Side-chain swaps in a nanobody designed against SdhE

The target is the FAD assembly factor SdhE from Piscirickettsia: MLLDSDSKRLRWACRRGMLELDLVLQPYVEKAYDGSSDRHKELFCKLLAEADQDLFIWFTQRETPKDSELADIVKVVLEYTQL

The starting nanobody, numbered sequentially along its chain: QVQLVETGGGLVQAGGSLRLSCAASGNISSILIMGWFRQAPGKQRELVAAILGPRSTAYADSVKGRFTISRDNTKGSVYLQMNSLKPEDTAVYYCAAIVKGIRSGEYDYWGRGTQVTVSS

Backbone model:
Amino acid sequence: MLLDSDSKRLRWACRRGMLELDLVLQPYVEKAYDGSSDRHKELFCKLLAEADQDLFIWFTQRETPKDSELADIVKVVLEYTQL
Amino acid sequence: QVQLVETGGGLVQAGGSLRLSCAASGNISSILIMGWFRQAPGKQRELVAAILGPRSTAYADSVKGRFTISRDNTKGSVYLQMNSLKPEDTAVYYCAAIVKGIRSGEYDYWGRGTQVTVSS
């Protein structure tokens, strides 16, 4: 179920203090999130709870998350945004 | 290693346009993100535009709608089209890159900068 208010809240939550994170998170939320599986939706919300510095290191591929669930969703987001 | 060289700076009247170019050489396949920073005298360097891949872009609020970043992914070159320029856009503009595999919390390579001066 796509709810306009939920999508707007996710887009706002994906706005971080780092423009570099916006490059990765905003396209995913705008174009991929609503069509993703329930598992990927849950994992993405879990990912958004992480600190900006950790997200930066993972999305710039300097390190992989130790948590396997976070590693799965980081890979999904990276694959989408890098085509 | 990656080398970045900016061109296209200069003097322009308020309301005018400039196009900056950043030529990248070396291991350009390792580049994930390219960005344009600017620094006015006495102020902190700020990121104004960044691009990931062929079409994911982000802009500082102060330049949205006026500046456009684009990238030639085959060459690793990046461009900044600056329209509706204002005197407050006056700064040295730097090209910078984040590459795969370098463990750092910052941009890995920087150009030497190009001066943009917007006269009123």

All structures here are computed, and every verdict on binding comes from a prediction rather than a measurement.

1. Q: Does the variant with threonine in place of both Ile98 and Ser104, in the binder's CDR3, improve predicted binding? A: No, it is a regression. In the starting design, our first parent, Ile98 rests against the target's Phe56 and Thr60, and Ser104 makes a backbone hydrogen bond to its Arg62. The variant cannot be placed reliably. A smaller, more polar residue at 98 may cover Phe56 poorly, though either swap could be responsible.

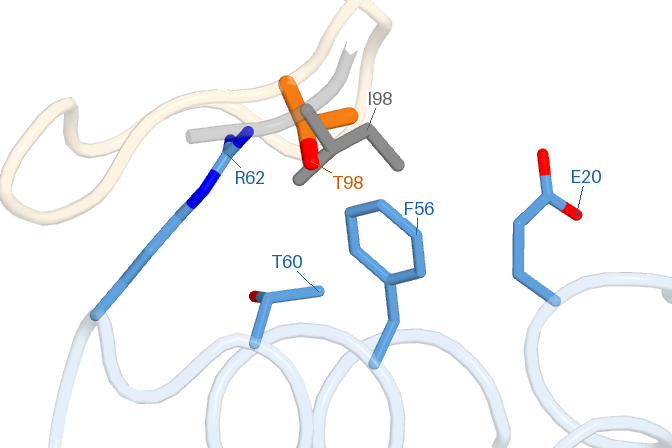
Threonine in place of Ile98 near the target's Glu20, Phe56, Thr60 and Arg62, with the old side chain gray, the new one orange and target residues blue. Here and below, any dashes link polar atoms that lie close in one sampled model; only those that persist from model to model count as bonds in the text.

2. Q: If glycine were put in place of Ile102 in CDR3, would predicted binding suffer? A: No, it would improve, and this variant becomes the parent. Ile102 makes a backbone hydrogen bond to the target's Arg62, which glycine only grazes. The binder's Glu106 gains such a bond to Arg62, while its Arg103 loses a salt bridge to the target's Glu63. Glycine's flexibility may let the loop settle more comfortably.

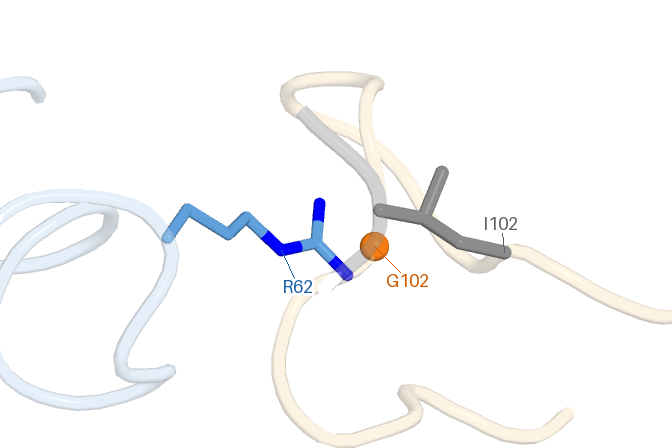
Glycine in place of Ile102, beside the target's Arg62.

3. Q: If we introduced lysine in place of Leu52 in CDR2 and alanine in place of Asp108 in CDR3, should we expect a better binder? A: No, expect a steep decline. Leu52 lies against the target's Leu23 and Leu83, and Asp108 forms a salt bridge with its Arg62. The variant has no dependable docking position. Putting a charge among leucines and removing a charge partner could each be costly.

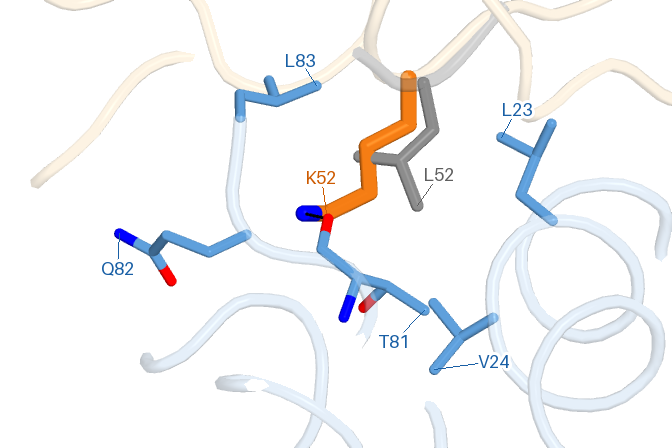
Lysine in place of Leu52, with the target's Leu23, Val24, Thr81, Gln82 and Leu83.

4. Q: Does tyrosine in place of Ser56 in CDR2 represent an improvement? A: No, predicted binding is about the same, so the parent stays. Serine hydrogen-bonds to the backbone of the target's Leu23, whereas tyrosine leans on its Gln26 and Pro27. The binder's Leu52 also trades the target's Leu83 for Thr81. The gains and losses appear to cancel.

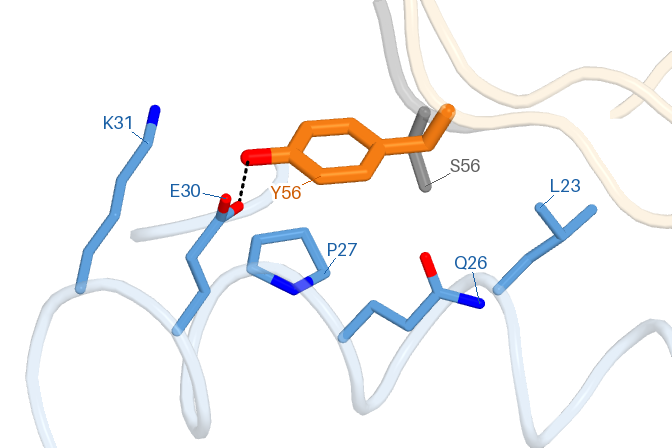
Tyrosine in place of Ser56, near the target's Leu23, Gln26, Pro27 and Glu30.

5. Q: With histidine in place of Tyr107 in CDR3, would binding suffer? A: Yes, it is predicted to weaken. Tyrosine both touches the target's Glu20 and hydrogen-bonds to it. Histidine keeps the contact but loses the bond, probably because its shorter side chain cannot put a donor where the tyrosine hydroxyl sits.

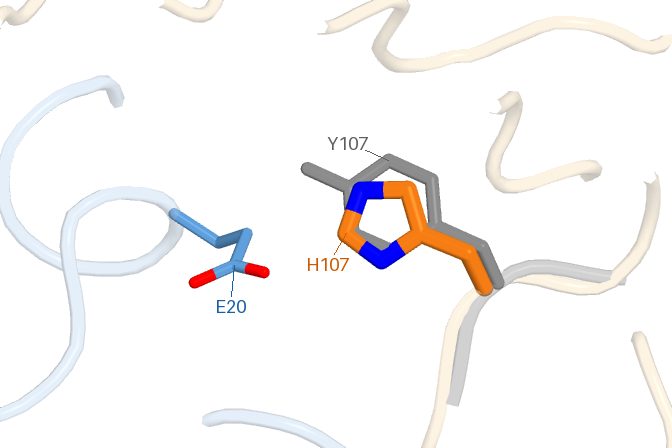
Histidine in place of Tyr107, beside the target's Glu20.

6. Q: Should we expect isoleucine in place of Tyr59 in CDR2 to improve the binder? A: No, expect no meaningful change, and the parent stays. Either side chain only brushes the target's Leu19, so this position seems to contribute little to the interface.

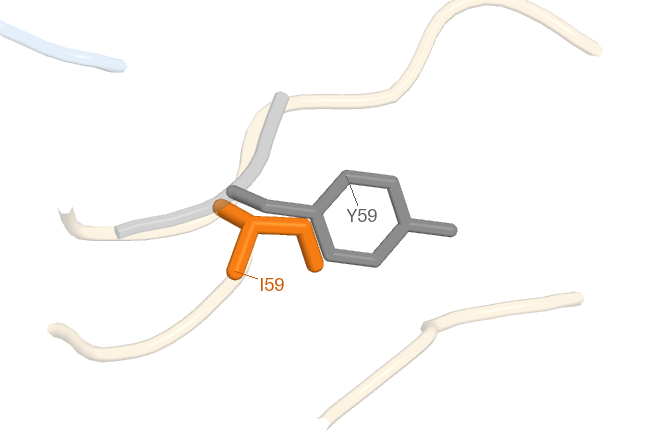
Isoleucine in place of Tyr59, with no target residue close enough to be drawn.

7. Q: Does the variant with glutamine in place of Arg55 in CDR2 and phenylalanine in place of Glu106 in CDR3 improve predicted binding? A: Yes, and both swaps are carried forward. Neither residue at 55 keeps steady contact with the target, and position 106 retains its backbone hydrogen bond to the target's Arg62. These contacts do not explain the gain, and neither swap can take sole credit.

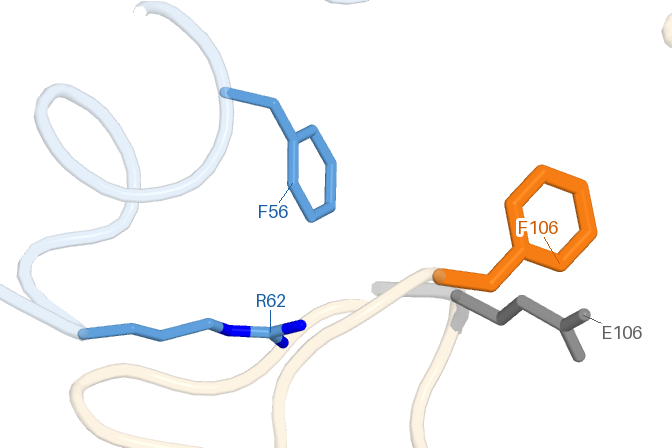
Phenylalanine in place of Glu106, near the target's Phe56 and Arg62.

8. Q: If we put valine in place of Leu32 in CDR1 and tryptophan in place of Leu52 in CDR2, would binding suffer? A: Yes, in the prediction it would. Valine hardly reaches the target's Thr60, where leucine sits snugly. Tryptophan keeps the target's Leu23 and Val24 and exchanges Leu83 for Phe59 and Leu78. The binder's Ile33 gains contact with the target's Glu20, but its Lys100 loses Gln61 and its Gly101 loses a backbone hydrogen bond with Thr60. Either the shorter valine or the bulkier tryptophan may unsettle CDR3.

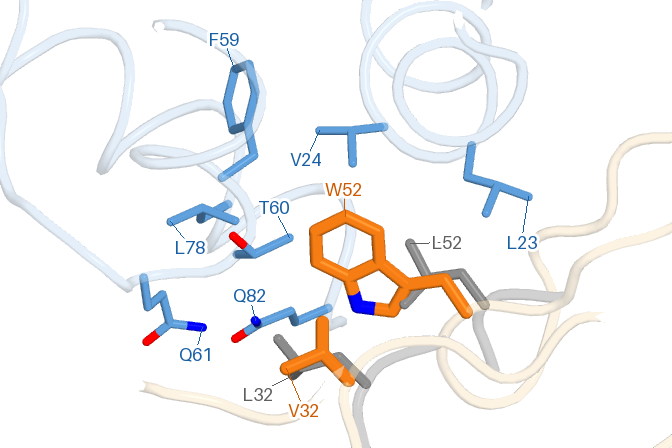
Tryptophan in place of Leu52 and valine in place of Leu32, with the target's Leu23, Val24, Phe59, Thr60 and Leu78.

9. Q: If we introduced tyrosine in place of Ser56 in the current parent, should we expect a better binder? A: Yes, improvement is expected, and the swap is kept. Tyrosine again trades the hydrogen bond to the target's Leu23 backbone for contact with Gln26 and Pro27. The binder's Ile33 now meets the target's Glu20, its Leu52 meets Thr81, and its Val99 gains a backbone hydrogen bond to Arg62. This swap was neutral before Gln55 and Phe106 arrived, so its value seems to depend on the surrounding sequence.

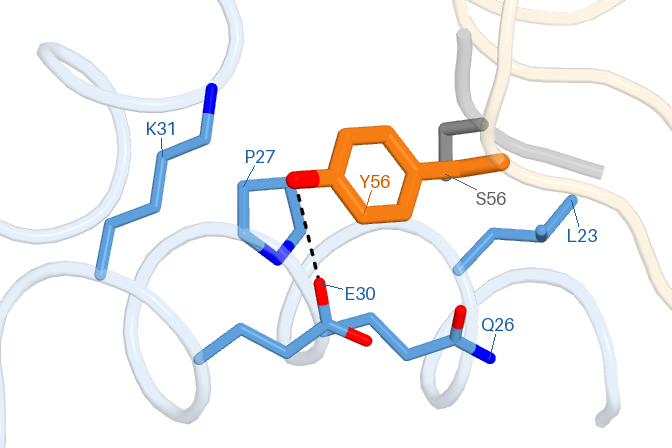
Tyrosine in place of Ser56, near the target's Leu23, Gln26, Pro27 and Glu30.

10. Q: Does the variant with alanine in place of Lys100 and lysine in place of Tyr107, both in CDR3, represent an improvement? A: No, it is a large predicted regression, with no trustworthy placement on the target. Lys100 only skims the target's Thr60 and Gln61, whereas Tyr107 touches and hydrogen-bonds to its Glu20. The histidine result makes the lost tyrosine the likelier cause, even though lysine's charge complements glutamate, but the swaps are not separated here.

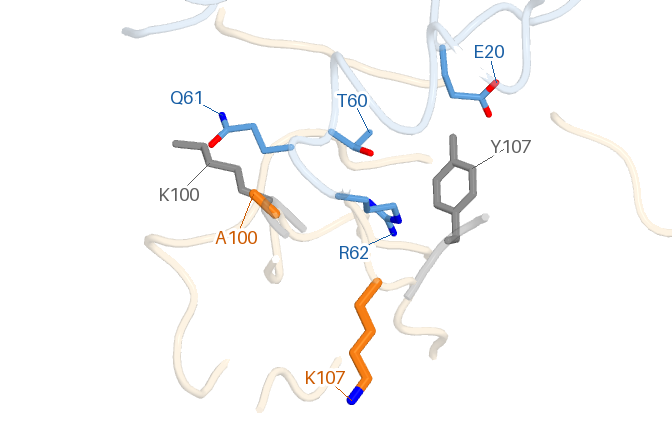
Alanine in place of Lys100 and lysine in place of Tyr107, laid onto the parent's pose near the target's Glu20, Thr60, Gln61 and Arg62.

11. Q: With isoleucine in place of Tyr56 and leucine in place of Ala58, both in CDR2, would predicted binding suffer? A: Yes, it would. Isoleucine keeps the target's Pro27 but meets Leu23 instead of Gln26. Leucine touches the target's Leu19 and Leu23, just as alanine does, and the binder's Phe106 loses its backbone hydrogen bond to Arg62. Losing the ring at 56 or adding bulk at 58 may shift the fit.

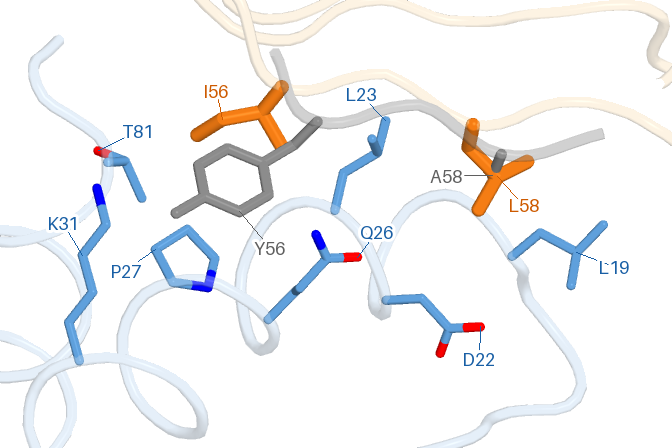
Isoleucine in place of Tyr56 and leucine in place of Ala58, with the target's Leu19, Leu23, Gln26 and Pro27.

12. Q: Should we expect glutamine in place of Phe106 in CDR3 to improve the binder? A: No, expect a decline. The backbone hydrogen bond to the target's Arg62 survives, but the ring's contact with its Met18 disappears. Methionine pairs well with aromatic rings, which suggests that the side chain matters here as well as the backbone.

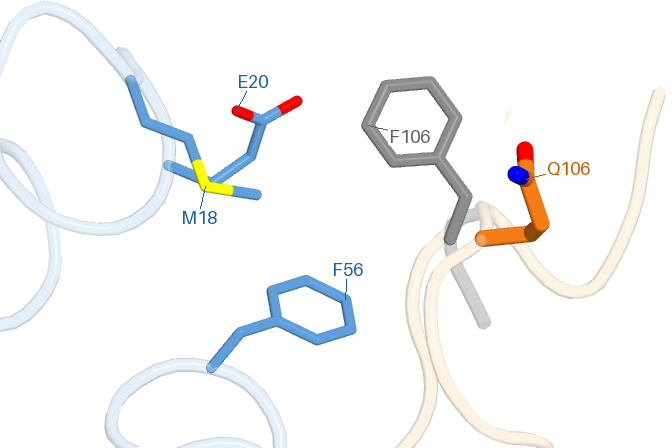
Glutamine in place of Phe106, near the target's Met18, Glu20 and Phe56.

13. Q: Does arginine in place of Lys100 in CDR3 improve predicted binding? A: Yes, and this variant becomes the parent. Lysine makes only glancing contact with the target's Thr60 and Gln61, while arginine hydrogen-bonds to both the backbone and the side chain of its Thr81. The charge is unchanged, so the gain probably comes from arginine's reach and its broad, donor-rich tip.

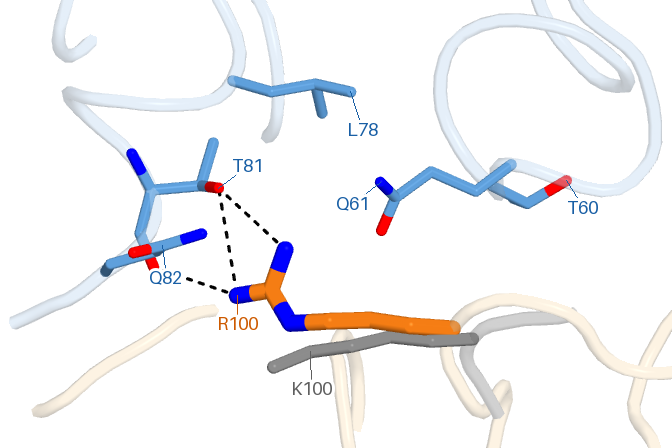
Arginine in place of Lys100, with the target's Thr60, Gln61 and Thr81.

14. Q: If tryptophan were put in place of Ser104 in CDR3, would binding suffer? A: Yes, a loss is predicted. Tryptophan reaches the target's Ile57 and Glu63 but gives up serine's backbone hydrogen bond to Arg62. The binder's Gly105 gains such a bond, while its Val99 loses one. The large ring seems to rearrange the loop around Arg62 at a cost its new contacts do not repay.

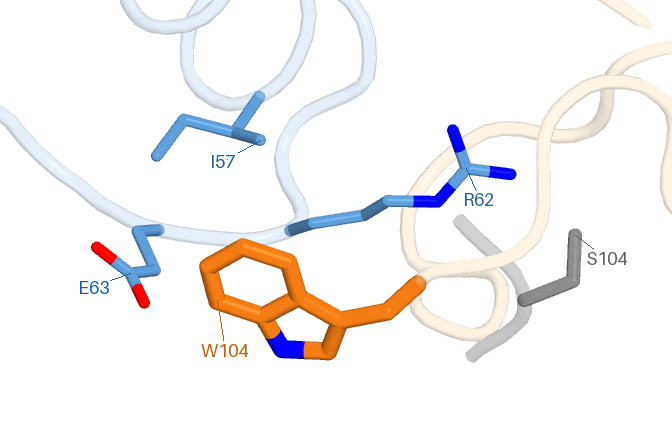
Tryptophan in place of Ser104, near the target's Ile57, Arg62 and Glu63.

15. Q: If we introduced isoleucine in place of Gly105 and tyrosine in place of Phe106, both in CDR3, should we expect a better binder? A: Yes, improvement is expected, and both swaps are kept. Isoleucine, like glycine, only grazes the target's Phe56. Tyrosine retains the Met18 contact and the backbone bond to Arg62, adds contact with the target's Glu20 and Phe56, and hydrogen-bonds to Glu20, which the binder's Ile98 stops touching. The new hydroxyl is a plausible source of the gain, though neither swap is tried alone.

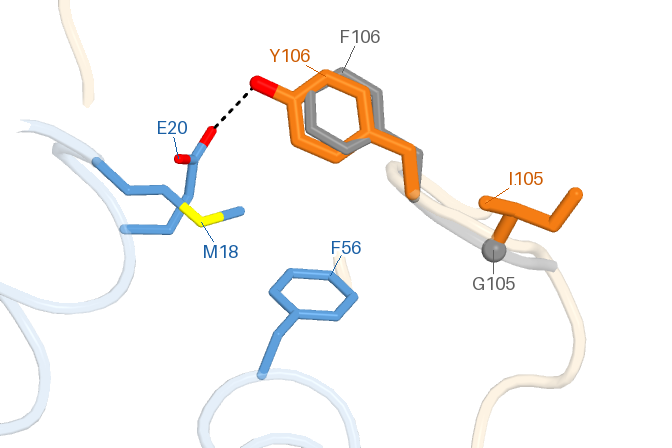
Tyrosine in place of Phe106 and isoleucine in place of Gly105, with the target's Met18, Glu20 and Phe56.

16. Q: Does glutamine in place of Tyr56 in CDR2 represent an improvement? A: No, it is a predicted regression. In this parent, tyrosine lies along the target's Gln26, Pro27 and Glu30 and hydrogen-bonds to Glu30, but glutamine keeps only Pro27. The binder's Leu52 and Arg100 both lose hold of the target's Thr81, with Arg100 moving against Gln61. The ring may therefore help position the binder beyond its own contacts.

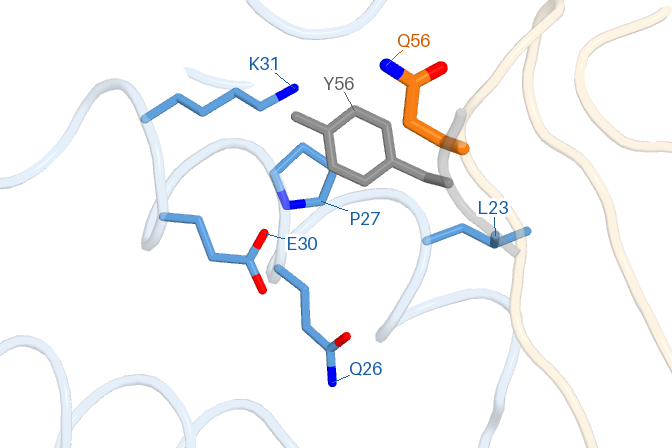
Glutamine in place of Tyr56, near the target's Gln26, Pro27 and Glu30.

17. Q: With proline in place of Arg100 and glutamate in place of Tyr106, both in CDR3, would predicted binding suffer? A: Yes, it would. Proline touches the target's Gln61 but cannot donate arginine's hydrogen bonds to Thr81. Glutamate keeps only the backbone bond to the target's Arg62, losing Met18, Glu20 and Phe56, and its charge may be unwelcome near Glu20. Both swaps plausibly contribute.

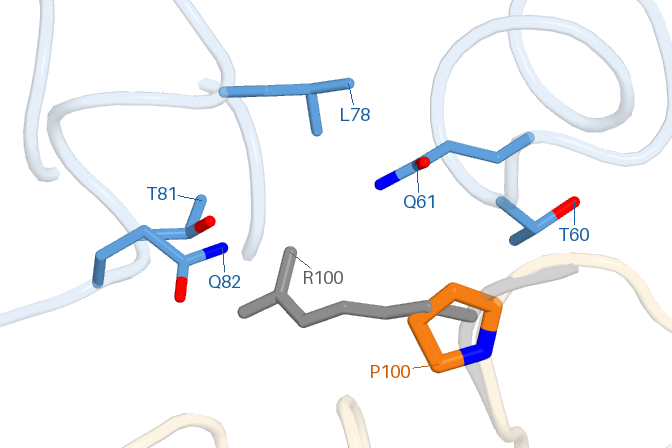
Proline in place of Arg100, with the target's Thr60, Gln61 and Thr81.

18. Q: Should we expect arginine in place of Ile98 in CDR3 to improve the binder? A: No, expect a severe decline. Isoleucine nestles against the target's Phe56 and Thr60, and with arginine no reliable complex is modelled. A long, charged side chain probably suits this largely nonpolar spot poorly, which also fits the earlier variant carrying threonine here.

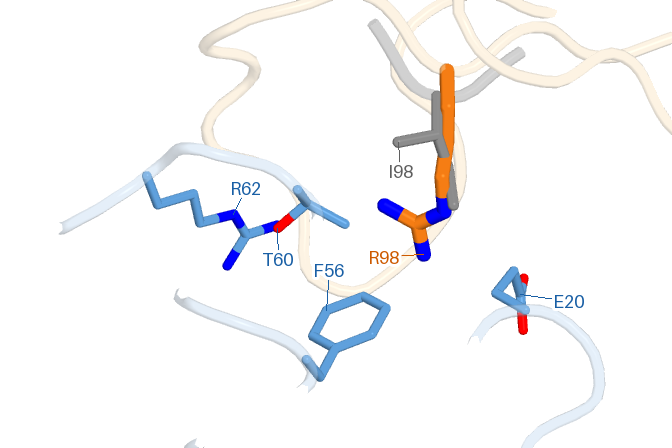
Arginine in place of Ile98, near the target's Glu20, Phe56, Thr60 and Arg62.

The best design is the variant from trial 15, which has a confidently modelled interface and is predicted to bind far better than the start. It carries Gln55, Tyr56, Arg100, Gly102, Ile105 and Tyr106: QVQLVETGGGLVQAGGSLRLSCAASGNISSILIMGWFRQAPGKQRELVAAILGPQYTAYADSVKGRFTISRDNTKGSVYLQMNSLKPEDTAVYYCAAIVRGGRSIYYDYWGRGTQVTVSS

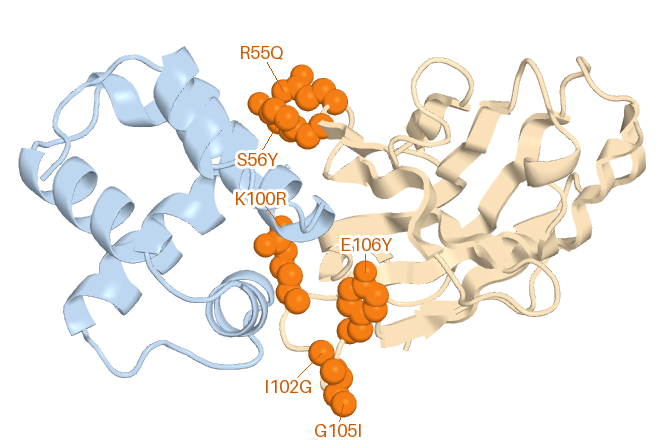
The whole final complex, with the target pale blue, the binder pale orange and the side chains that differ from the start as orange spheres.

The predictions favor nonpolar cover for the target's helical surface: the binder's Ile33, Leu47, Leu52 and Ala58 over the target's Leu19, Leu23 and Val24, its Ile98 against Phe56 and Thr60, and its Leu32 against Thr60. They favor tyrosines where a ring can lie against the target and also hydrogen-bond to a glutamate, with binder positions 106 and 107 serving Glu20 and position 56 serving Glu30. Arginine at 100 suits the target's Thr81. The target's Arg62 is held by a salt bridge from Asp108 and by the CDR3 backbone at 99, 104 and 106, in a loop that does better with glycine at 102.

The predictions argue against arginine at binder position 98, tryptophan at 104, histidine at 107, and glutamine at 56 or 106. Lysine or tryptophan at 52, leucine at 58 and loss of Asp108 also deserve caution, though each appears only alongside another swap.